How does a small protein get a grip on a mostly helical surface where greasy side chains lie among polar and positively charged ones? Covering the greasy groups releases water, which is favorable, but burying a polar group has a cost unless it finds a new partner. That is the problem posed by our target, a ferredoxin from Streptomyces, and we approach it with a nanobody.

Here is the target: MAETTTPTDVPTGALPLPLPALGMLSDAHRRGSRCAWCSTALTAETAVDAGERTAEDGGQLFPRGCRRCAAVAAYRLLQQHAPACDVCKVSAACPTAVAAVRLMREGGL

And here is the starting nanobody: QVQLVESGGGLVQVGGSLRLSCVVSGSISDLLVMGWYRQAPGKRREMVADIPSDGSTNYAGSVKGRFTISRDNAKKTSYLQMNNVKPEDTGVYYCRLYSYGLYWGQGTQVTVSS

Predicted structure:
């Protein structure tokens, strides 16, 4: 039973983190029950949303990661994003950079 | 107000050495990752090296073995030691800080001459 369907708790907060190679995604990785990077089992308290997406086969993926792996992925994302982003060149408040840095901090990086 | 101030740039001969410094000033205490990027004429800005707060280091392949990054957390300073420099190391070197956001310095010119 869906307790509430607030439209704001799903799409706007998720930073689409770069995933490992997609060819070996198991059902557990597609559902987000195991970390996309290290395969550790996730709980509601430990899981970090890695950004919902559609696979090449048309299936919907809900990938998640542990805090440490998500932090490393966010760090890698920023290494590529920052030199290419005009907002980051003039502002510390780029939404992508702020979201990525938050994940890095939360994962102990 | 947070400021990143680079120093140490200039002219250096091929095979020589140069040390860059970046001091973070202002009311900011959480220095997650300090790093250096560079931009050669006509090219995109690229990562050179960075160093998270735990002291682990990351380098671009083109500088690994020649450049060393370090940081002094008490002084809010990062250092880039550039050894055995090559002409392709010429460019503007930018200090980078990841904290609650992402900050850049204004850049310091490094020119490698033969």
């Amino acid at each position: 039973m869906a307790e509430t369907t607030t439209p704001t708790d799903v799409p706007t907060g998720a930073l689409p983190l770069p995933l490992p190679a997609l060819g070996m995604l198991s059902d557990a990785h597609r559902r987000g029950s195991r970390c996309a990077w290290c395969s550790t089992a996730l709980t509601a308290e430990t899981a970090v949303d890695a950004g919902e997406r559609t696979a090449e086969d048309g299936g919907q993926l809900f990938p998640r990661g542990c805090r440490r792996c998500a932090a490393v992925a966010a760090y890698r994302l920023l290494q590529q994003h920052a030199p290419a982003c005009d907002v980051c060149k003039v502002s510390a408040a780029c939404p992508t950079a702020v979201a990525a840095v938050r994940l890095m901090r939360e994962g102990g990086l | 107000q947070v400021q990143l101030v680079e120093s140490g740039g200039g002219l250096v001969q091929v095979g020589g050495s140069l040390r860059l410094s970046c001091v973070v000033s202002g009311s900011i205490s959480d220095l997650l990752v300090m790093g250096w990027y560079r931009q050669a004429p006509g090219k995109r800005r690229e990562m050179v090296a960075d160093i998270p707060s735990d002291g682990s280091t990351n380098y671009a392949g083109s500088v690994k073995g020649r450049f060393t990054i370090s940081r002094d957390n008490a002084k809010k300073t990062s250092y880039l030691q550039m050894n055995n420099v090559k002409p392709e190391d010429t460019g503007v070197y930018y200090c980078r800080l990841y904290s609650y956001g992402l900050y850049w310095g204004q850049g310091t010119q490094v020119t490698v001459s033969s």

All the structures and outcomes are model predictions, and experiments might show something different. Nanobody residues are numbered straight along the chain, not by an antibody scheme. Each trial makes a substitution in the incumbent, our best design so far, and is compared with it.

## Trial 1: S99Y

We begin in the binder's CDR3 loop with S99Y. The model cannot place the starting design reliably on the target, so we have no contacts for the serine. It seems from the prediction that this variant binds more strongly than the start, and it becomes the incumbent. The backbone of Y99 hydrogen-bonds to target R105. Serine has the same backbone groups, so the tyrosine may help indirectly, by shaping the loop.

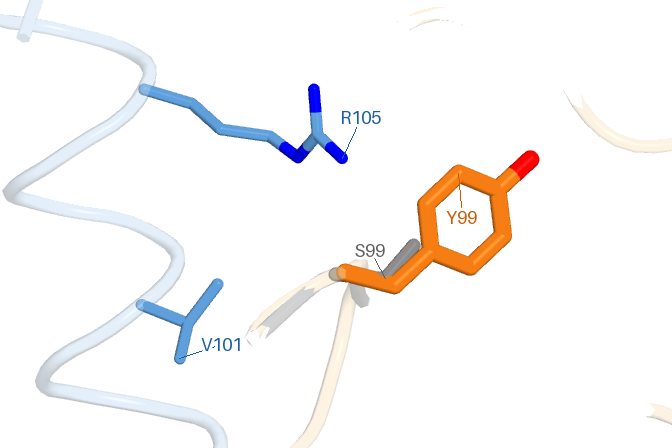
S99Y near target V101 and R105, with the old side chain in gray, the new one in orange and target residues in blue. In every panel, a dashed line is a polar contact in that particular model; only those that persist from model to model count as bonds in the text.

## Trial 2: Y103N

Further along CDR3, Y103 rests against target A92, and Y103N trades its ring for a short amide. Next to the incumbent, the variant is predicted to bind worse. Its position on the target becomes uncertain. An amide is probably a poor replacement for a broad ring beside alanine's methyl group.

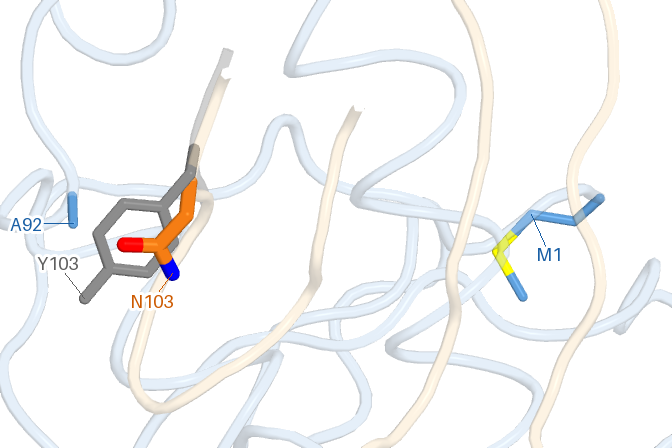
Y103N, with target M1 and A92.

## Trial 3: Y100W

Y100, also in CDR3, lies against target R105, and Y100W enlarges its ring system. In the model, this renders the binder less sticky, and no dependable arrangement of the complex emerges. Tryptophan often pairs well with arginine, so the trouble may be its bulk or the missing hydroxyl.

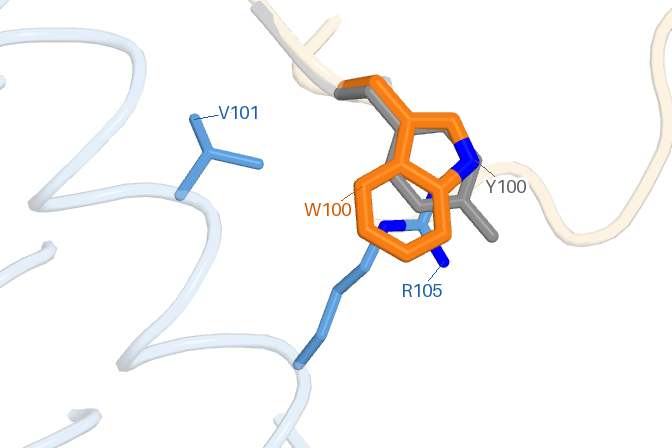
Y100W, with target V101 and R105.

## Trial 4: Y103A

Y103A cuts the tyrosine that touches target A92 down to a methyl group. When binding is computed, the substitution hurts, and the docking is again uncertain. Alanine and asparagine differ in polarity but both lack the large ring, which suggests that its surface is what counts.

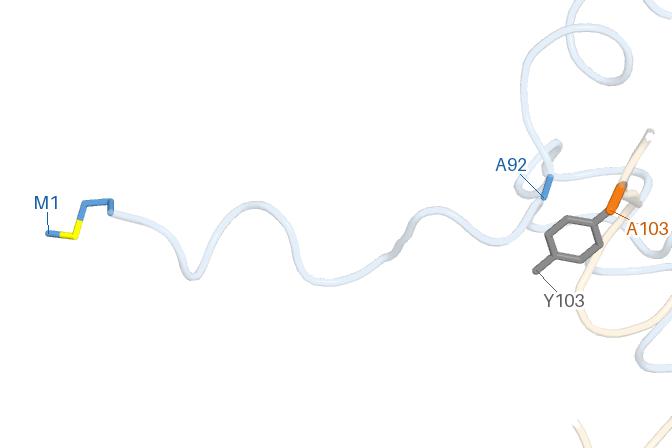
Y103A, with target M1 and A92.

## Trial 5: D50N

In CDR2, the binder's D50 touches target Y75 and hydrogen-bonds to it. D50N keeps the shape and removes the charge. This variant appears to bind less strongly than the incumbent in the prediction, and it finds no reliable placement. A carboxylate accepts hydrogen bonds more strongly than an amide, which may matter opposite a tyrosine.

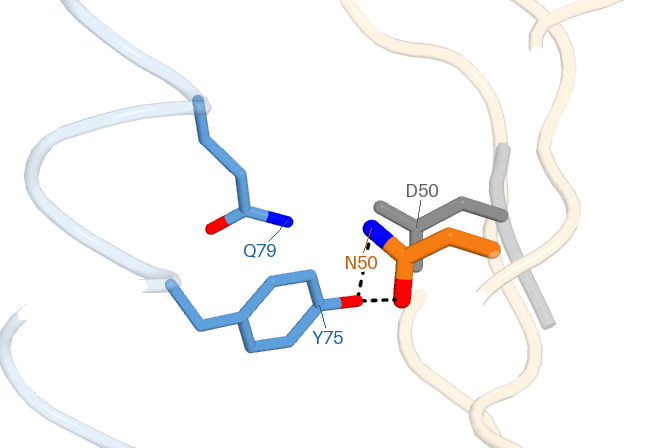
D50N, with target Y75 and Q79.

## Trial 6: L102I

Back in CDR3, L102 sits against target A82 and A97. L102I moves the side chain's branch closer to the backbone. Compared with the incumbent, the variant is predicted to bind far better, and we carry it forward along with S99Y.

I102 keeps both alanine contacts and also reaches target C88. Since the two side chains are isomers, the likely explanation is a better fit to this nonpolar patch. Binder R45 also comes close to target K89, a meeting of like charges that the design apparently tolerates.

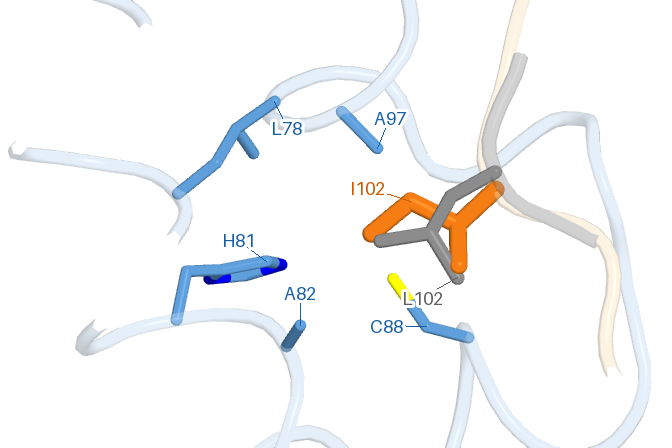
L102I, with target L78, H81, A82, C88 and A97.

## Trial 7: D50E

D50E lengthens the acid that hydrogen-bonds to target Y75 by one methylene. The model makes this binder far less sticky. E50 bonds to both Y75 and Q79 of the target, and binder V33 and P52 now touch Y75. But binder Y37 loses target P83, I102 loses A82, and R45 moves away from K89. The longer side chain may gain its local bond by shifting the rest of the interface.

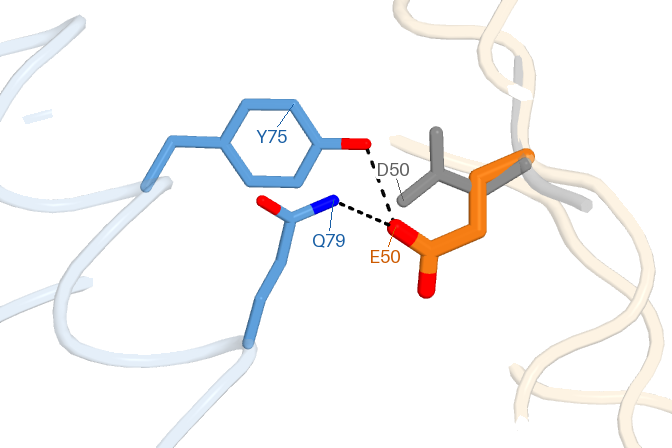
D50E, with target Y75 and Q79.

## Trial 8: I102T

I102 touches target A82, C88 and A97. I102T keeps the branching but makes the side chain smaller and polar. Evaluated computationally, it hurts binding badly. T102 retains A97 and forms a backbone-to-backbone hydrogen bond with target A92, but lets go of A82 and C88. Binder W104 also loses A82, while N58 gains contact with target Y75. The new interactions apparently cannot repay the lost nonpolar packing.

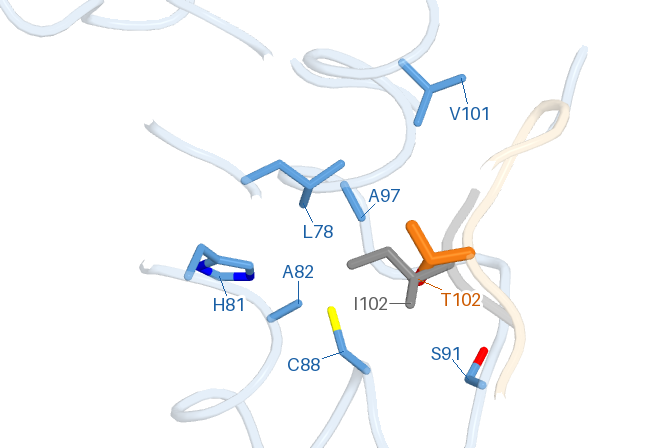
I102T, with target L78, H81, A82, C88, S91, A97 and V101.

## Trial 9: S53N

S53, in CDR2, hydrogen-bonds to the backbone of L109, the target's last residue. With S53N, it seems that predicted binding is about as strong as the incumbent's, so we keep the serine. N53 makes no lasting contact with the target. The original bond is probably worth little, as is common at an exposed chain end where water competes.

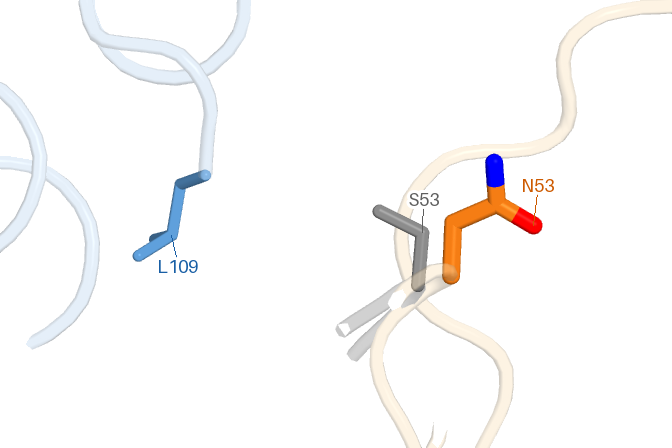
S53N, with target L109.

## Trial 10: Y98F

The binder's Y98, in CDR3, lies among target Y75, L78, V101 and M104. Y98F removes just its hydroxyl. Set beside the incumbent, the variant is expected to bind better, and it takes over, now carrying S99Y+L102I+Y98F.

F98 keeps Y75, L78 and M104, though not V101. Binder V33 and P52 settle against target Y75, and Y37 hydrogen-bonds to the backbone of target Q79, while a salt bridge from binder D54 to target R68 disappears. Plausibly, these greasy surroundings welcome the ring but charge a price for burying its hydroxyl.

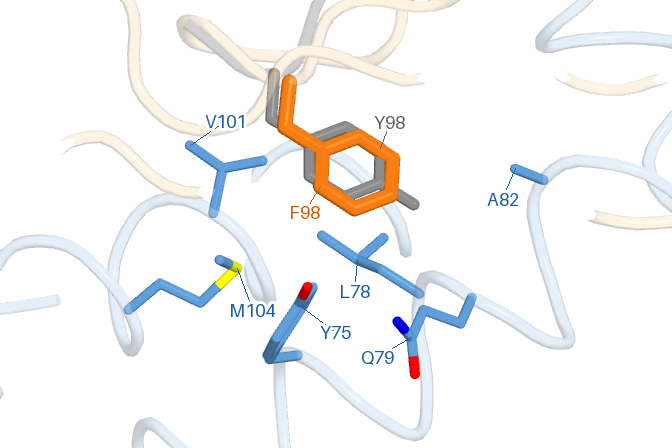
Y98F, with target Y75, L78, Q79, A82, V101 and M104.

## Trial 11: P52F

P52, in CDR2, now touches target Y75, and P52F puts an aromatic ring there. This leaves the modelled binder no more or less sticky, and the proline stays. F52 touches both Y75 and L109 of the target, but binder V33 loses Y75 and D50 loses a hydrogen bond it has been making to Q79. Gains and losses may simply cancel.

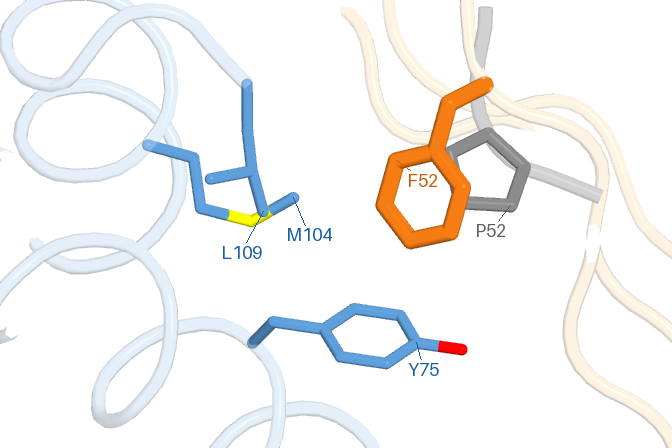
P52F, with target Y75, M104 and L109.

## Trial 12: V33I

V33, in CDR1, also leans on target Y75, and V33I adds one carbon. In the calculation this neither helps nor hurts binding, so the incumbent stands. I33 reaches target M104 as well as Y75, but binder F98 loses M104. Binder D30 swaps its backbone hydrogen bond to target R105 for a salt bridge, and Y37 loses its bond to Q79. This looks like a reshuffling of contacts with no net profit.

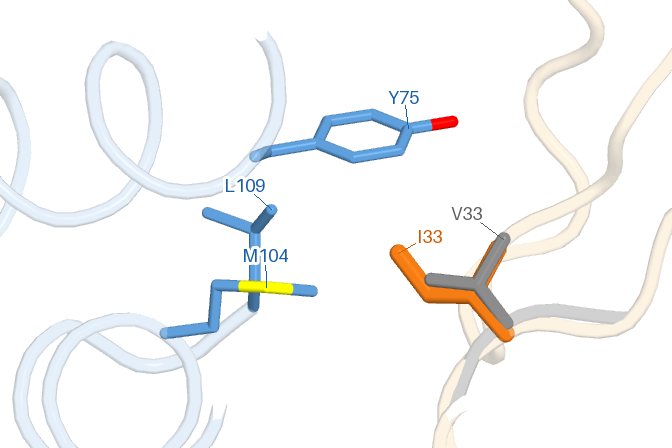
V33I, with target Y75, M104 and L109.

## Trial 13: P52D

P52D replaces the proline against target Y75 with an acid. The prediction is that this variant binds far less strongly than the incumbent, and the model cannot settle on a complex. Since phenylalanine is tolerated, proline's rigidity seems dispensable. More likely the position needs a nonpolar surface, and a new negative charge near the binder's own D50 may add to the cost.

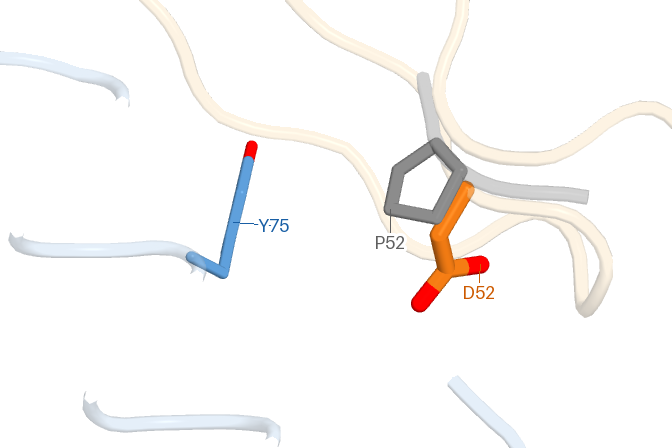
P52D, with target Y75.

## Trial 14: D50Y

In the incumbent, D50 touches target Y75 and hydrogen-bonds to both Y75 and Q79. We try D50Y. Against the incumbent, it is predicted to bind worse. Y50 lies against Q79 but makes neither bond. Binder N58 and Y37 lose their hydrogen bonds to target Y75 and Q79, respectively, and F98 loses M104. Taking the amide, the longer acid and the ring together, this position seems to need both aspartate's charge and its short reach.

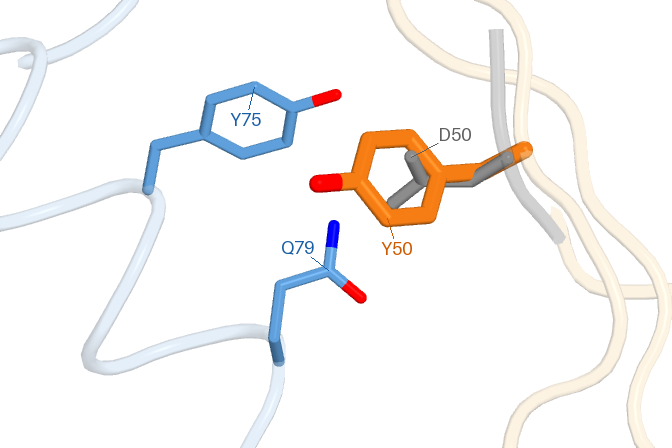
D50Y, with target Y75 and Q79.

## Trial 15: I102D

I102 is by now nestled among target L78, A82, C88 and A97, and I102D places a carboxylate there. In the model, this renders the binder far less sticky, with no trustworthy docking. A charge would have to shed its water among side chains that offer nothing in return. As with threonine, polarity appears to be a poor match for this patch.

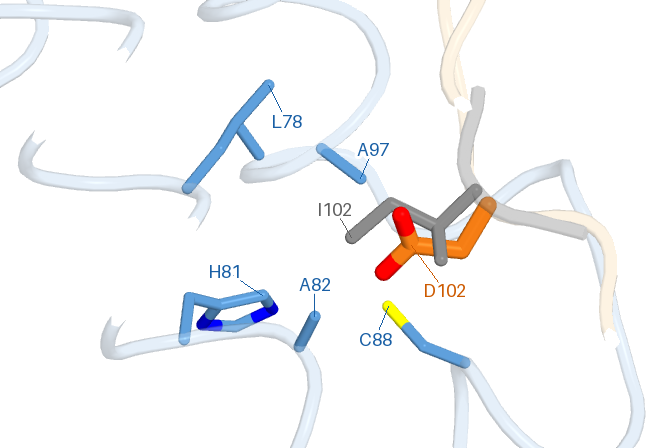
I102D laid onto the earlier design's pose, with target L78, H81, A82, C88 and A97.

## Trial 16: L32E

L32, in CDR1, rests on target M104 and R105, and L32E makes it acidic. The computed effect is that it hurts binding. E32 stays against R105 and forms a salt bridge with it, but gives up M104, which binder V33 picks up. Binder Y100 gains a hydrogen bond to R105, while D30 and Y99 lose their backbone bonds to it. The salt bridge probably costs more in displaced interactions than it earns.

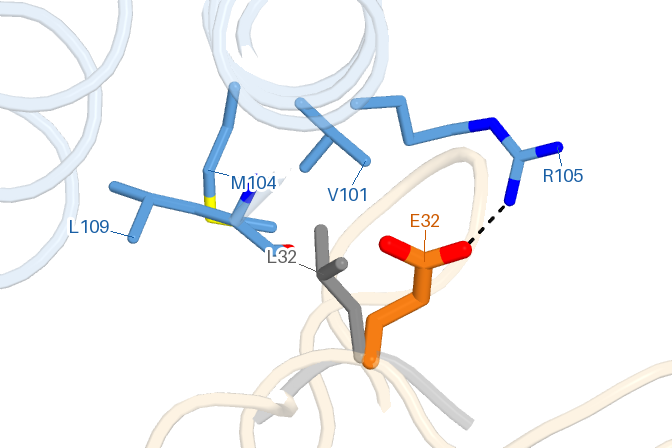
L32E, with target V101, M104, R105 and L109.

## Trial 17: Y103K

Y103K replaces the ring against target A92 with a flexible, positively charged chain. It seems that the variant binds far less strongly than the incumbent, as modelled. K103 finds no stable partner on the target. Binder Y100 shifts from target R105 to V98, and D30 forms a salt bridge with R105. As with asparagine and alanine, losing the ring is the likely problem, perhaps compounded here by positive charge near an already basic site.

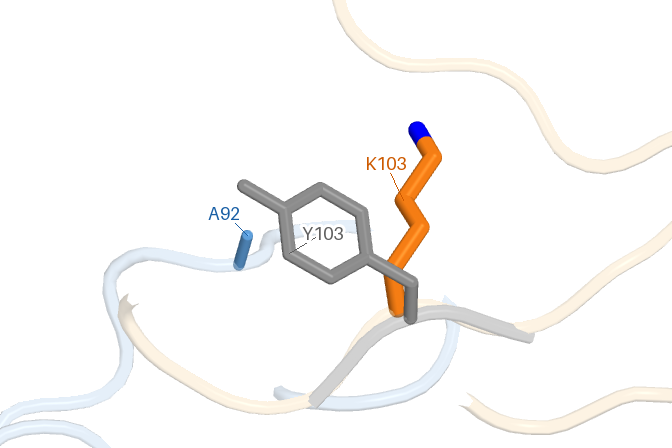
Y103K, with target A92.

## Trial 18: F98G

F98 contacts target Y75, L78 and M104, and F98G removes its side chain altogether. Next to the incumbent, predicted binding is far worse, and the binder's placement becomes uncertain. Glycine would leave a gap and loosen the loop. So the benefit of Y98F probably depends on keeping the ring while shedding the hydroxyl.

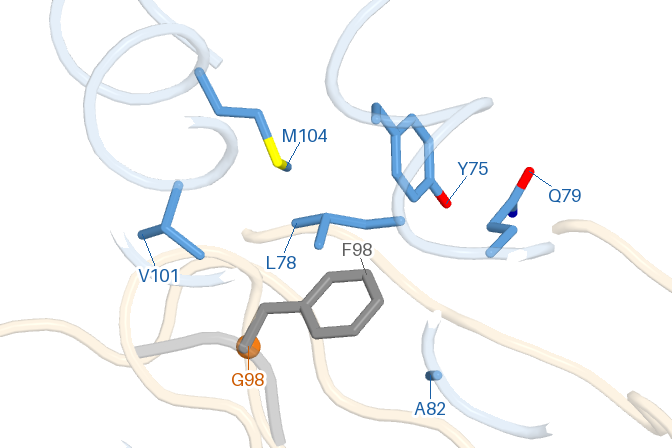
F98G laid onto the earlier design's pose, with target Y75, L78, Q79, A82, V101 and M104.

## What this target wants

The best design overall is S99Y+L102I+Y98F, with every substitution in CDR3. It is predicted to bind far better than the start, although the model is only moderately sure of its interface.

Here is its sequence: QVQLVESGGGLVQVGGSLRLSCVVSGSISDLLVMGWYRQAPGKRREMVADIPSDGSTNYAGSVKGRFTISRDNAKKTSYLQMNNVKPEDTGVYYCRLFYYGIYWGQGTQVTVSS

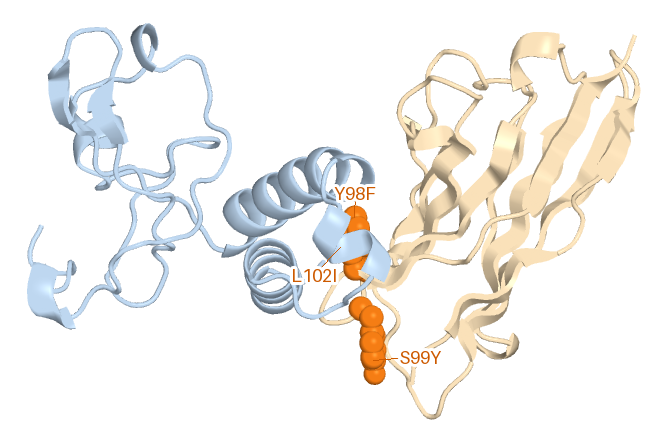
The whole final complex, with the target in pale blue, the binder in pale orange and the side chains that differ from the start as orange spheres.

The predictions favor a well-fitted nonpolar center. That means phenylalanine at binder position 98, against target Y75, L78 and M104, and isoleucine at 102, against target L78, A82, C88 and A97. Around these, they favor tyrosine at 99, whose backbone bonds to target R105, at 100, against that same arginine, and at 103, over target A92.

They also favor a short acid at binder position 50, hydrogen-bonded to target Y75 and Q79, with nonpolar neighbors at 33 and 52, where extra size brings no gain. Leucine is preferred to glutamate at 32, and position 53 seems to contribute little. Framework residues Y37, R45 and W104 extend the interface toward target P83, K89 and A82, but no trial varies them.

What the predictions discourage is polarity at 102, an acid at 32 or 52, losing the ring at 98 or 103, enlarging it at 100, and neutralizing or lengthening the acid at 50. On this surface, a new hydrogen bond or salt bridge is not expected to help when it displaces contacts that already fit.